Self-test: what does TsaE ask of a nanobody?

The target: MTQPALQIFSPNAHSTRQFGQQLGQLLQPHDVVCLVGGLGAGKTTFAAGVGQGWGSTSRLTSPTYTLVHEHHRSADSQTLYHVDAYRLETPDALESVGFGDIWEGNGPILIEWPERLGDMLPSEHLWIEIEAESELDENQRTLRFWSQGERAGQLLTEFEASRK
The starting nanobody: DVQLVESGGGLVQPGGSLRLSCAYSGSTSSINSMDWYRQAPGKERELVAGIFRFPYLGADSTNYADSVKGRFTISRDSAKNTVYLQMNSLKPEDTAVYYCNAFLMTRSGFGNYWGQGTQVTVSS

The predicted pose of the binder on its target:
Amino acid sequence: MTQPALQIFSPNAHSTRQFGQQLGQLLQPHDVVCLVGGLGAGKTTFAAGVGQGWGSTSRLTSPTYTLVHEHHRSADSQTLYHVDAYRLETPDALESVGFGDIWEGNGPILIEWPERLGDMLPSEHLWIEIEAESELDENQRTLRFWSQGERAGQLLTEFEASRK
Amino acid sequence: DVQLVESGGGLVQPGGSLRLSCAYSGSTSSINSMDWYRQAPGKERELVAGIFRFPYLGADSTNYADSVKGRFTISRDSAKNTVYLQMNSLKPEDTAVYYCNAFLMTRSGFGNYWGQGTQVTVSS
Repeated sequence: MTQPALQIFSPNAHSTRQFGQQLGQLLQPHDVVCLVGGLGAGKTTFAAGVGQGWGSTSRLTSPTYTLVHEHHRSADSQTLYHVDAYRLETPDALESVGFGDIWEGNGPILIEWPERLGDMLPSEHLWIEIEAESELDENQRTLRFWSQGERAGQLLTEFEASRK
Repeated sequence: DVQLVESGGGLVQPGGSLRLSCAYSGSTSSINSMDWYRQAPGKERELVAGIFRFPYLGADSTNYADSVKGRFTISRDSAKNTVYLQMNSLKPEDTAVYYCNAFLMTRSGFGNYWGQGTQVTVSS
């Protein structure tokens, strides 16, 4: 049984976005952040926060049919890759994403639906599960965090410290 | 090289329950995730529920479409090579052909396998 390294309650969408902002401020090149949760679980809200915290000049919205969006910030030449593997259904779609270029890119990588990637998923990553808490309160969420690899562990430790 | 067979569909009254089964066979050790989709007449196929194994978590994780959350439950019995969809509090809007899907992606290959579908009709 694997327990999360960190579990957070989010009372509303604003708080979920703020947690994303706090994480985004800490992202470094090659950081891999995986977002897990069903449709409507709050992944897009959290991702928008990550973009804001990182300093993106464009809003992070789910890539959907294009599978990947590239985002930039004015502070440097880094590129934040926002990948949505939901529509990764064919070999042609897999080729069109260009994971080699993404993994070698200059910036962090945010992945929705990482469970579709299997062995293609980088072994070092931060894994965030977002789950609705109650049928009666659509905006409450529990966020659970796991890390794999030394840098991902450091990132999670910094994130936890920044919340205080 | 993965084969999927759905069963358990049928006619049910609003408010009723059905349990769908998806038996899988063949080269199943590499399956990343299994999902239930549905397609109503004249509509696009949509994801209903998914279950995936994250090897280092040691347990299955699940997800659901908003329209079925709280009413439907996906589960897996690995000993029987079967995935289930327990559907409770059924509504006429749940009427559709339900499809089982198995997805795998490995360094050596890609597979996206579908069953034949099973009809679910919710009608008084």

The target is the tRNA threonylcarbamoyladenosine biosynthesis protein TsaE from a Chloroflexota bacterium, perhaps only one domain of it. TsaE is an ATPase that helps make a modified base found in many tRNAs. The binder is a nanobody, a single antibody domain that reaches its target mainly through three loops, CDR1, CDR2 and CDR3. Residues are numbered sequentially along each chain.

The structures are models and the verdicts on binding are computed from them; no laboratory measurement supports either.

The target site mixes greasy and charged residues. One part offers W127 and W146, with H125, E129 and Q148 nearby. Another offers L88, L94, L117 and M120, and the charged residues E115, R116 and D119 lie among them. In the starting model, CDR1 of the binder places D35 in a salt bridge with target R116. CDR2 sets F52, F54, Y56 and L57 against the tryptophan region. CDR3 sets F103, M105 and F110 around target L88, L94 and P91, while N112 hydrogen-bonds to the backbone of target E89.

Each mutant below is made from the running best, which at first is the starting design. Try to guess each outcome before reading the prediction.

What happens with D35I + L57H + F110M, which touches all three loops at once?
Prediction: The combination is predicted to be deleterious, so the running best stays as it is. Before, D35 pairs with target R116, L57 packs against target T2 and W146, and F110 covers target E89, T90 and P91. In the mutant, none of the three new side chains is placed reliably. Isoleucine has no charge to offer R116, which may contribute, but the three replacements cannot be separated.

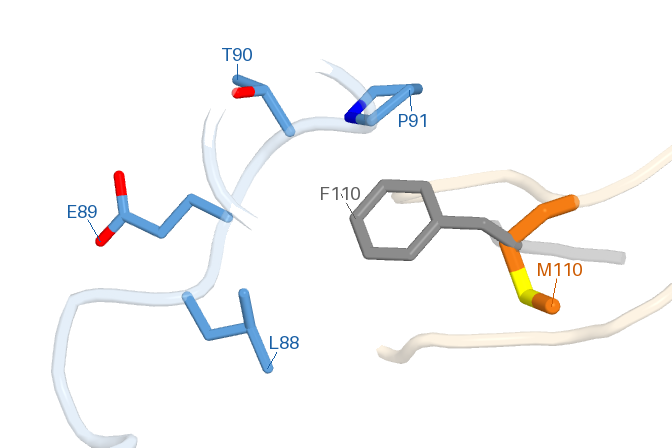
Close-up of F110M, with the variant laid onto the earlier design's pose: old side chain gray, new one orange, and target residues L88, E89, T90 and P91 blue. In every panel, a dashed line is a polar contact in that particular model; the text follows the consensus of the predictions, so the two can differ.

T106 in CDR3 rests against target D119. What does T106N do?
Prediction: This replacement is predicted to be neutral, and it is not carried forward. N106 makes only slight contact with target D119 and M120. Elsewhere, binder N63 gains a hydrogen bond to target E115 and F110 reaches L88, while M105 loses its backbone pairing with D119 and N112 its bond to the E89 backbone. One reading is that these small gains and losses offset each other.

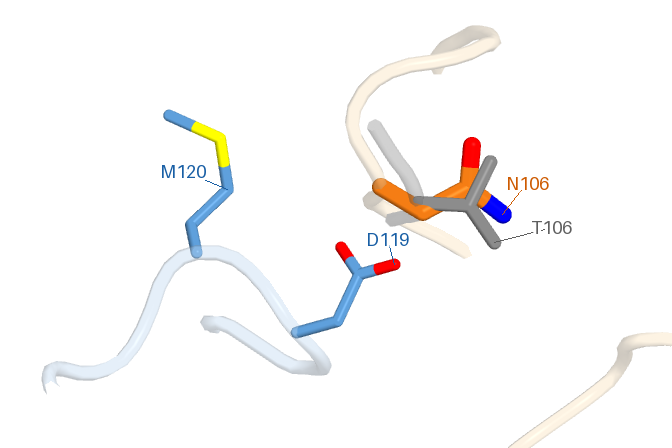
Close-up of T106N in CDR3, with target residues D119 and M120.

L57 in CDR2 lies against target T2 and W146. Does a larger aromatic ring serve better, as in L57F?
Prediction: The mutant is predicted to be neutral, and the running best does not change. F57 still packs against target T2 but no longer against W146, while binder Y37 gains a hydrogen bond to target R116. Both side chains are hydrophobic, which may be why the exchange is tolerated.

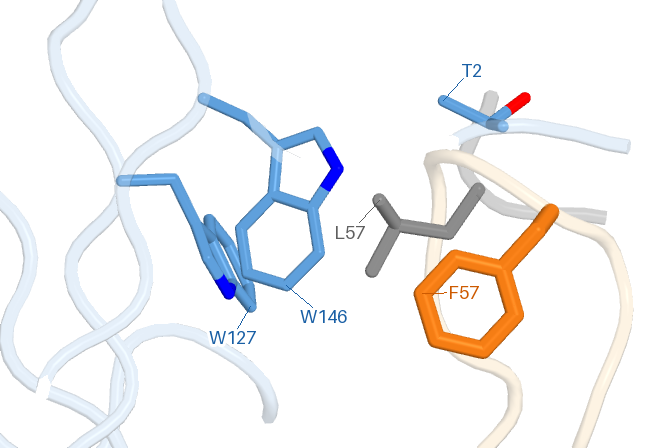
Close-up of L57F in CDR2, with target residues T2, W127 and W146.

N101, in CDR3, lightly touches target R116. What if it becomes an acid, N101D?
Prediction: Despite the opposite charge on R116, N101D is predicted to be deleterious, and it is dropped. The model no longer places residue 101 with confidence, so the hoped-for charge pairing does not appear. The contacts do not explain why.

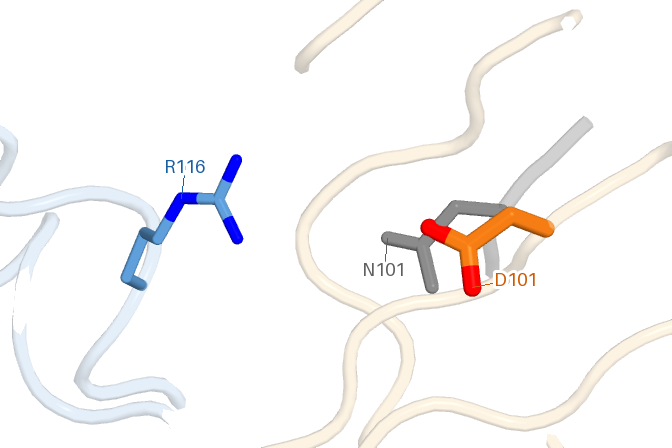
Close-up of N101D in CDR3, with target residue R116.

F110 in CDR3 covers target E89, T90 and P91. Can a smaller, non-aromatic side chain replace it, as in F110L?
Prediction: Little changes: F110L is predicted to be neutral, and the running best keeps its phenylalanine. L110 still packs against target E89 and T90, giving up P91 and picking up L88. The shared hydrophobic character probably matters more here than the ring.

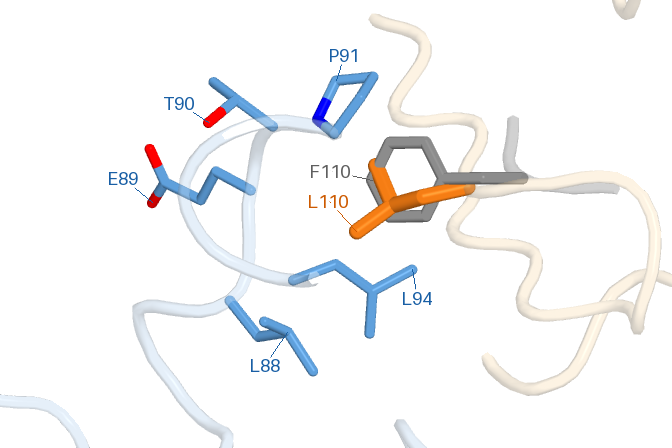
Close-up of F110L in CDR3, with target residues L88, E89, T90, P91 and L94.

M105 in CDR3 packs against target L88, L94, L117 and M120, and its backbone pairs with that of D119. How does M105Y fare?
Prediction: M105Y is predicted to be deleterious, so methionine stays. The model finds no dependable placement for the tyrosine, and the earlier contacts can no longer be counted on. A bulky ring carrying a polar hydroxyl is probably a poor match for this greasy surface.

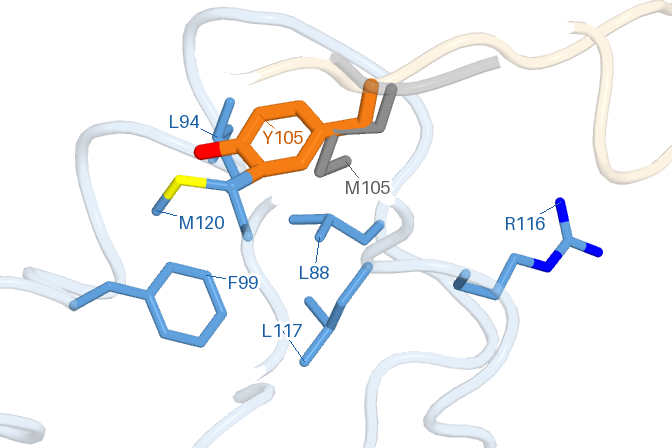
Close-up of M105Y in CDR3, with target residues L88, L94, F99, R116, L117 and M120.

At the same position, what does M105L do?
Prediction: Here the replacement is predicted to be beneficial, and M105L joins the running best. L105 keeps its packing on target L94, L117 and M120 but loses L88 and the backbone pairing with D119. The salt bridge between binder D35 and target R116 is also missing from this model. Leucine is plainly compatible with the hydrophobic surface, but the listed contacts do not account for the gain.

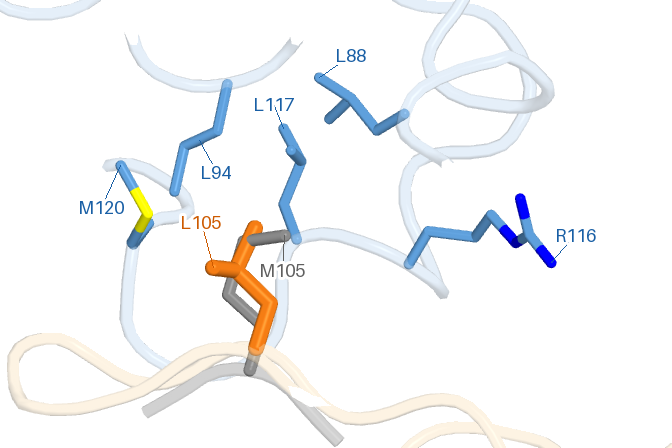
Close-up of M105L in CDR3, with target residues L88, L94, R116, L117 and M120.

S33 in CDR1 has no steady contact with the target. What does S33V add?
Prediction: S33V is predicted to be beneficial and is carried forward. V33 now packs against target E115 and R116, where the serine made no lasting contact. The likely reason is that the larger, nonpolar side chain adds contact area, perhaps against the carbon-rich parts of those two charged residues.

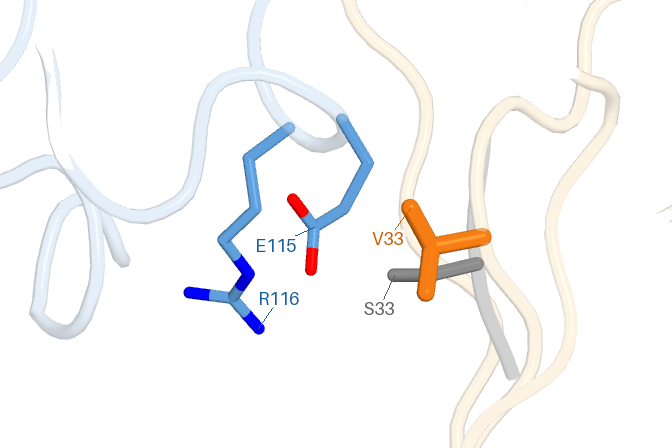
Close-up of S33V in CDR1, with target residues E115 and R116.

F54 in CDR2 packs against target W127. Is anything gained or lost by making it small and polar, F54N?
Prediction: The exchange is predicted to be beneficial, and N54 enters the running best. The packing on W127 gives way to a hydrogen bond with target E129. Binder L47 also gains contact with target L39, while Y56 loses Q148. An amide can hydrogen-bond to an acid and phenylalanine cannot, which may outweigh the lost aromatic contact.

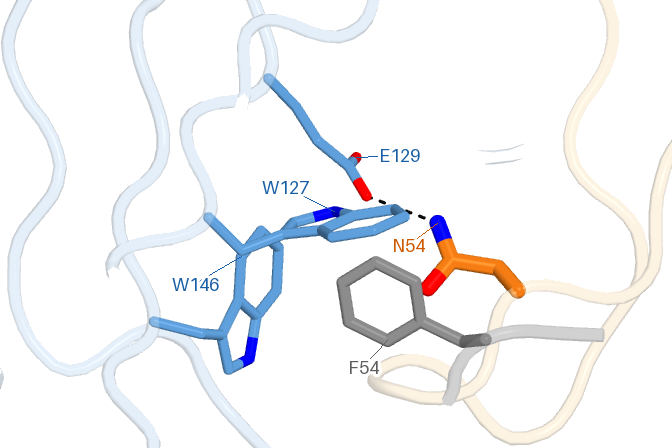
Close-up of F54N in CDR2, with target residues W127, E129 and W146.

F52 in CDR2 packs against target V36, E115 and W127. What does one added hydroxyl do, in F52Y?
Prediction: F52Y is predicted to be deleterious, and the phenylalanine is kept. Y52 still packs against target V36 and E115 but loses W127. The extra polarity may suit this hydrophobic contact poorly.

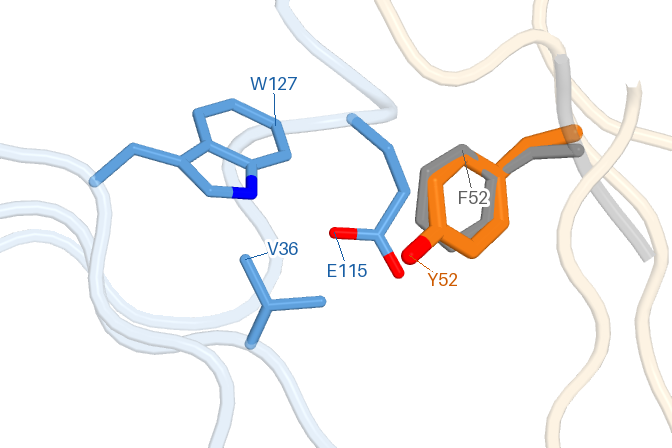
Close-up of F52Y in CDR2, with target residues V36, E115 and W127.

What follows from F52W + L105D + N112P, one replacement in CDR2 and two in CDR3?
Prediction: This mutant is predicted to be strongly deleterious, and the running best stands. W52 keeps target V36 and E115 but not W127. D105 gives up the packing on L94, L117 and M120, regains a backbone pairing with D119, and brings its negative charge close to that acid. P112 packs against E89, T90 and P91 but loses the side-chain hydrogen bond to the E89 backbone. Like charges repel, so D105 is a plausible contributor, though its share cannot be isolated.

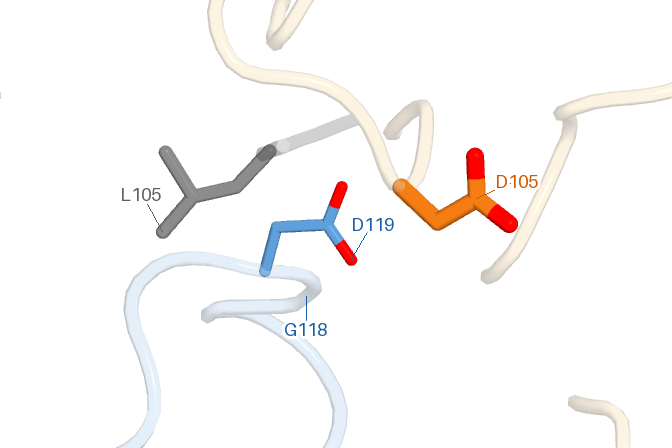
Close-up of L105D in CDR3, with the old binder laid onto the new pose, and target residues G118 and D119.

Three neighbors in CDR2 change together: P55K + Y56F + L57I. What is the result?
Prediction: Together they are predicted to be beneficial, and all three are carried forward. P55 packs against target W127, while K55 has no steady contact. Y56 bonds to H125 through its side chain and to T2 through its backbone; F56 loses both bonds but packs against H125, W127, W146 and Q148. I57 keeps the contact with W146, and F110 gains L94. Wider hydrophobic packing by F56 may help, but the credit belongs to the group.

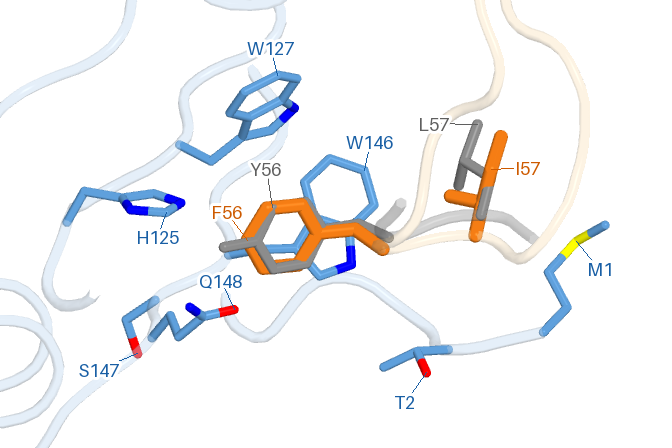
Close-up of Y56F and L57I in CDR2, with target residues M1, T2, H125, W127, W146, S147 and Q148.

What if three hydrophobic positions change at once, F56L + I57S in CDR2 and F110Q in CDR3?
Prediction: The combination is predicted to be strongly deleterious and is discarded. In the running best, F56 spans target H125, W127, W146 and Q148, I57 packs on W146, and F110 covers E89, T90, P91 and L94. None of the replacements is confidently placed. Serine and glutamine bring polarity to greasy contacts, a likely part of the problem, but no single change can be blamed.

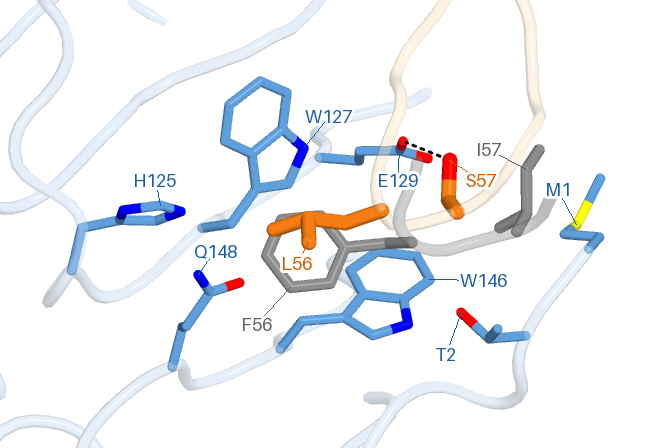
Close-up of F56L and I57S in CDR2, with target residues M1, T2, H125, W127, E129, W146 and Q148.

R107 in CDR3 packs against target D119 and also bonds to it through its own backbone. Does the positive charge matter, judging by R107N?
Prediction: R107N is predicted to be neutral, and the arginine remains. N107 still packs against D119 but loses the backbone bond, and the backbone bond from binder G70 to target E135 disappears as well. The charge does not seem essential here.

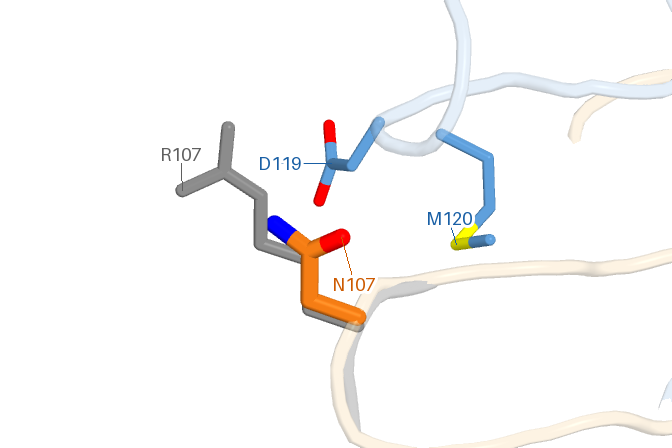
Close-up of R107N in CDR3, with target residues D119 and M120.

Would a greasy side chain at that position, R107L, behave differently?
Prediction: It would not, by this estimate: R107L is also predicted to be neutral, and the running best is unchanged. L107 keeps its packing on target D119 without the backbone bond. G70 again loses its bond to E135, while binder K55 gains a hydrogen bond to target Q148. That polar, charged and greasy side chains all serve suggests a tolerant position.

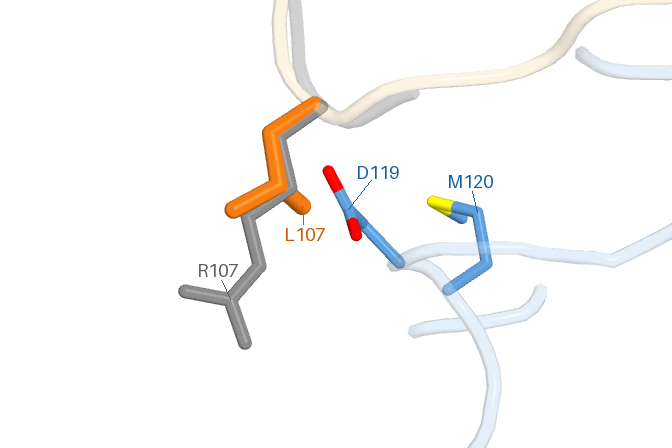
Close-up of R107L in CDR3, with target residues D119 and M120.

T106N was tried on the starting design. What does it do in the improved background?
Prediction: T106N is again predicted to be neutral, and threonine stays. T106 touches target D119 only lightly, and N106 does little more, grazing D119 and M120. With so little contact at stake, a small effect is unsurprising.

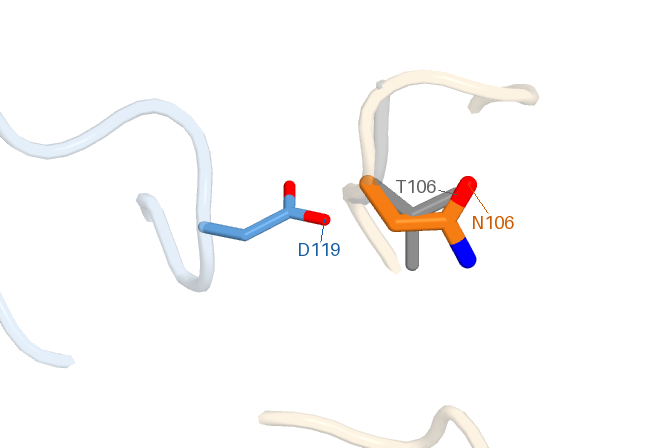
Close-up of T106N in CDR3 of the improved design, with target residue D119.

What becomes of CDR3 with F103Y + T106P + R107I?
Prediction: The triple mutant is predicted to be strongly deleterious, and it is not kept. Y103 retains the packing on target L88 and R116 and even adds a side-chain hydrogen bond to the L88 backbone. P106 has no steady contact, and I107 only grazes D119, without the former backbone bond. Proline stiffens a backbone, which may disturb the loop, but no mutant tests it alone.

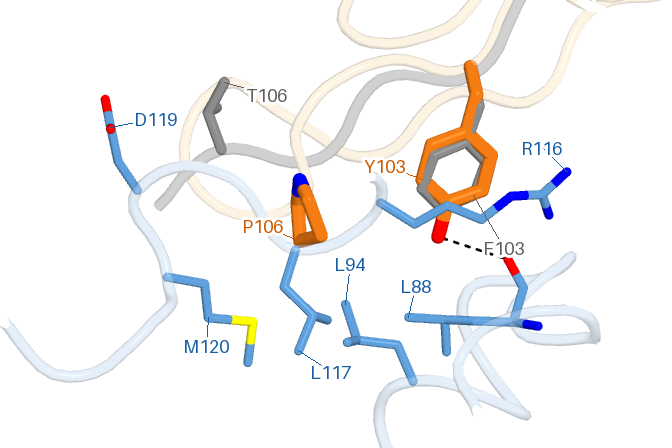
Close-up of F103Y and T106P in CDR3, with target residues L88, L94, R116, L117, D119 and M120.

L105 packs against target L94, L117 and M120. Is the slightly smaller L105V as good?
Prediction: L105V is predicted to be neutral, so leucine is retained. V105 keeps L117 and M120, loses L94, and gains a backbone pairing with D119, while R107 loses its contacts with D119 and G70 its bond to E135. Valine is also hydrophobic, which probably explains the tolerance.

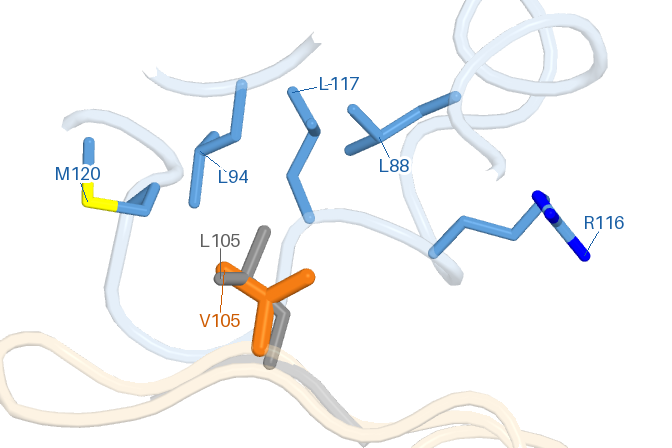
Close-up of L105V in CDR3, with target residues L88, L94, R116, L117 and M120.

The overall best is therefore the running best formed by P55K + Y56F + L57I on top of M105L, S33V and F54N. Compared with the starting design, it is predicted to be strongly beneficial, with a confidently modelled interface.

The final design: DVQLVESGGGLVQPGGSLRLSCAYSGSTSSINVMDWYRQAPGKERELVAGIFRNKFIGADSTNYADSVKGRFTISRDSAKNTVYLQMNSLKPEDTAVYYCNAFLLTRSGFGNYWGQGTQVTVSS

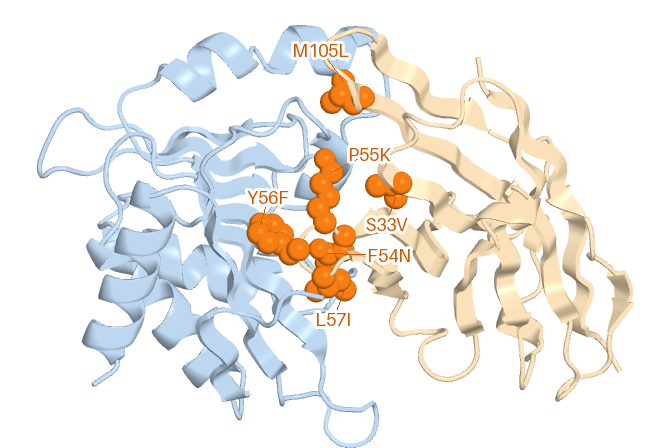
The whole final complex, with the target in pale blue, the binder in pale orange, and the side chains that differ from the start as orange spheres.

What does this target want from a binder? The predictions favor hydrophobic side chains at the main packing positions. At 105, facing target L94, L117 and M120, leucine does best; valine matches it, tyrosine is worse, and aspartate appears only in a strongly deleterious combination. At 52, phenylalanine is the side chain to keep: tyrosine loses W127 and is deleterious, and tryptophan loses it too, though within a failed group. At 110, phenylalanine and leucine are equivalent, while methionine and glutamine occur only in failed combinations. Position 57 accepts leucine or phenylalanine, and isoleucine belongs to a beneficial group. F56 belongs to that group too, and its broad packing around W127 and W146 makes it worth keeping.

Polar groups help where they have a partner. N54 meets target E129, and N112 reaches the backbone of E89. D35 pairs with target R116 in the final model, although one improved model lacks that bridge. At 33, a modest nonpolar side chain such as valine fills an idle spot beside E115 and R116.

Positions 106 and 107 tolerate the single changes tried, so they offer little to gain. The predictions advise against an acid at 101, and they give reason for caution about an acid at 105 near D119, polar side chains at 57 or 110, and proline at 106 or 112. Those last cautions rest on combined changes, so each deserves a test of its own.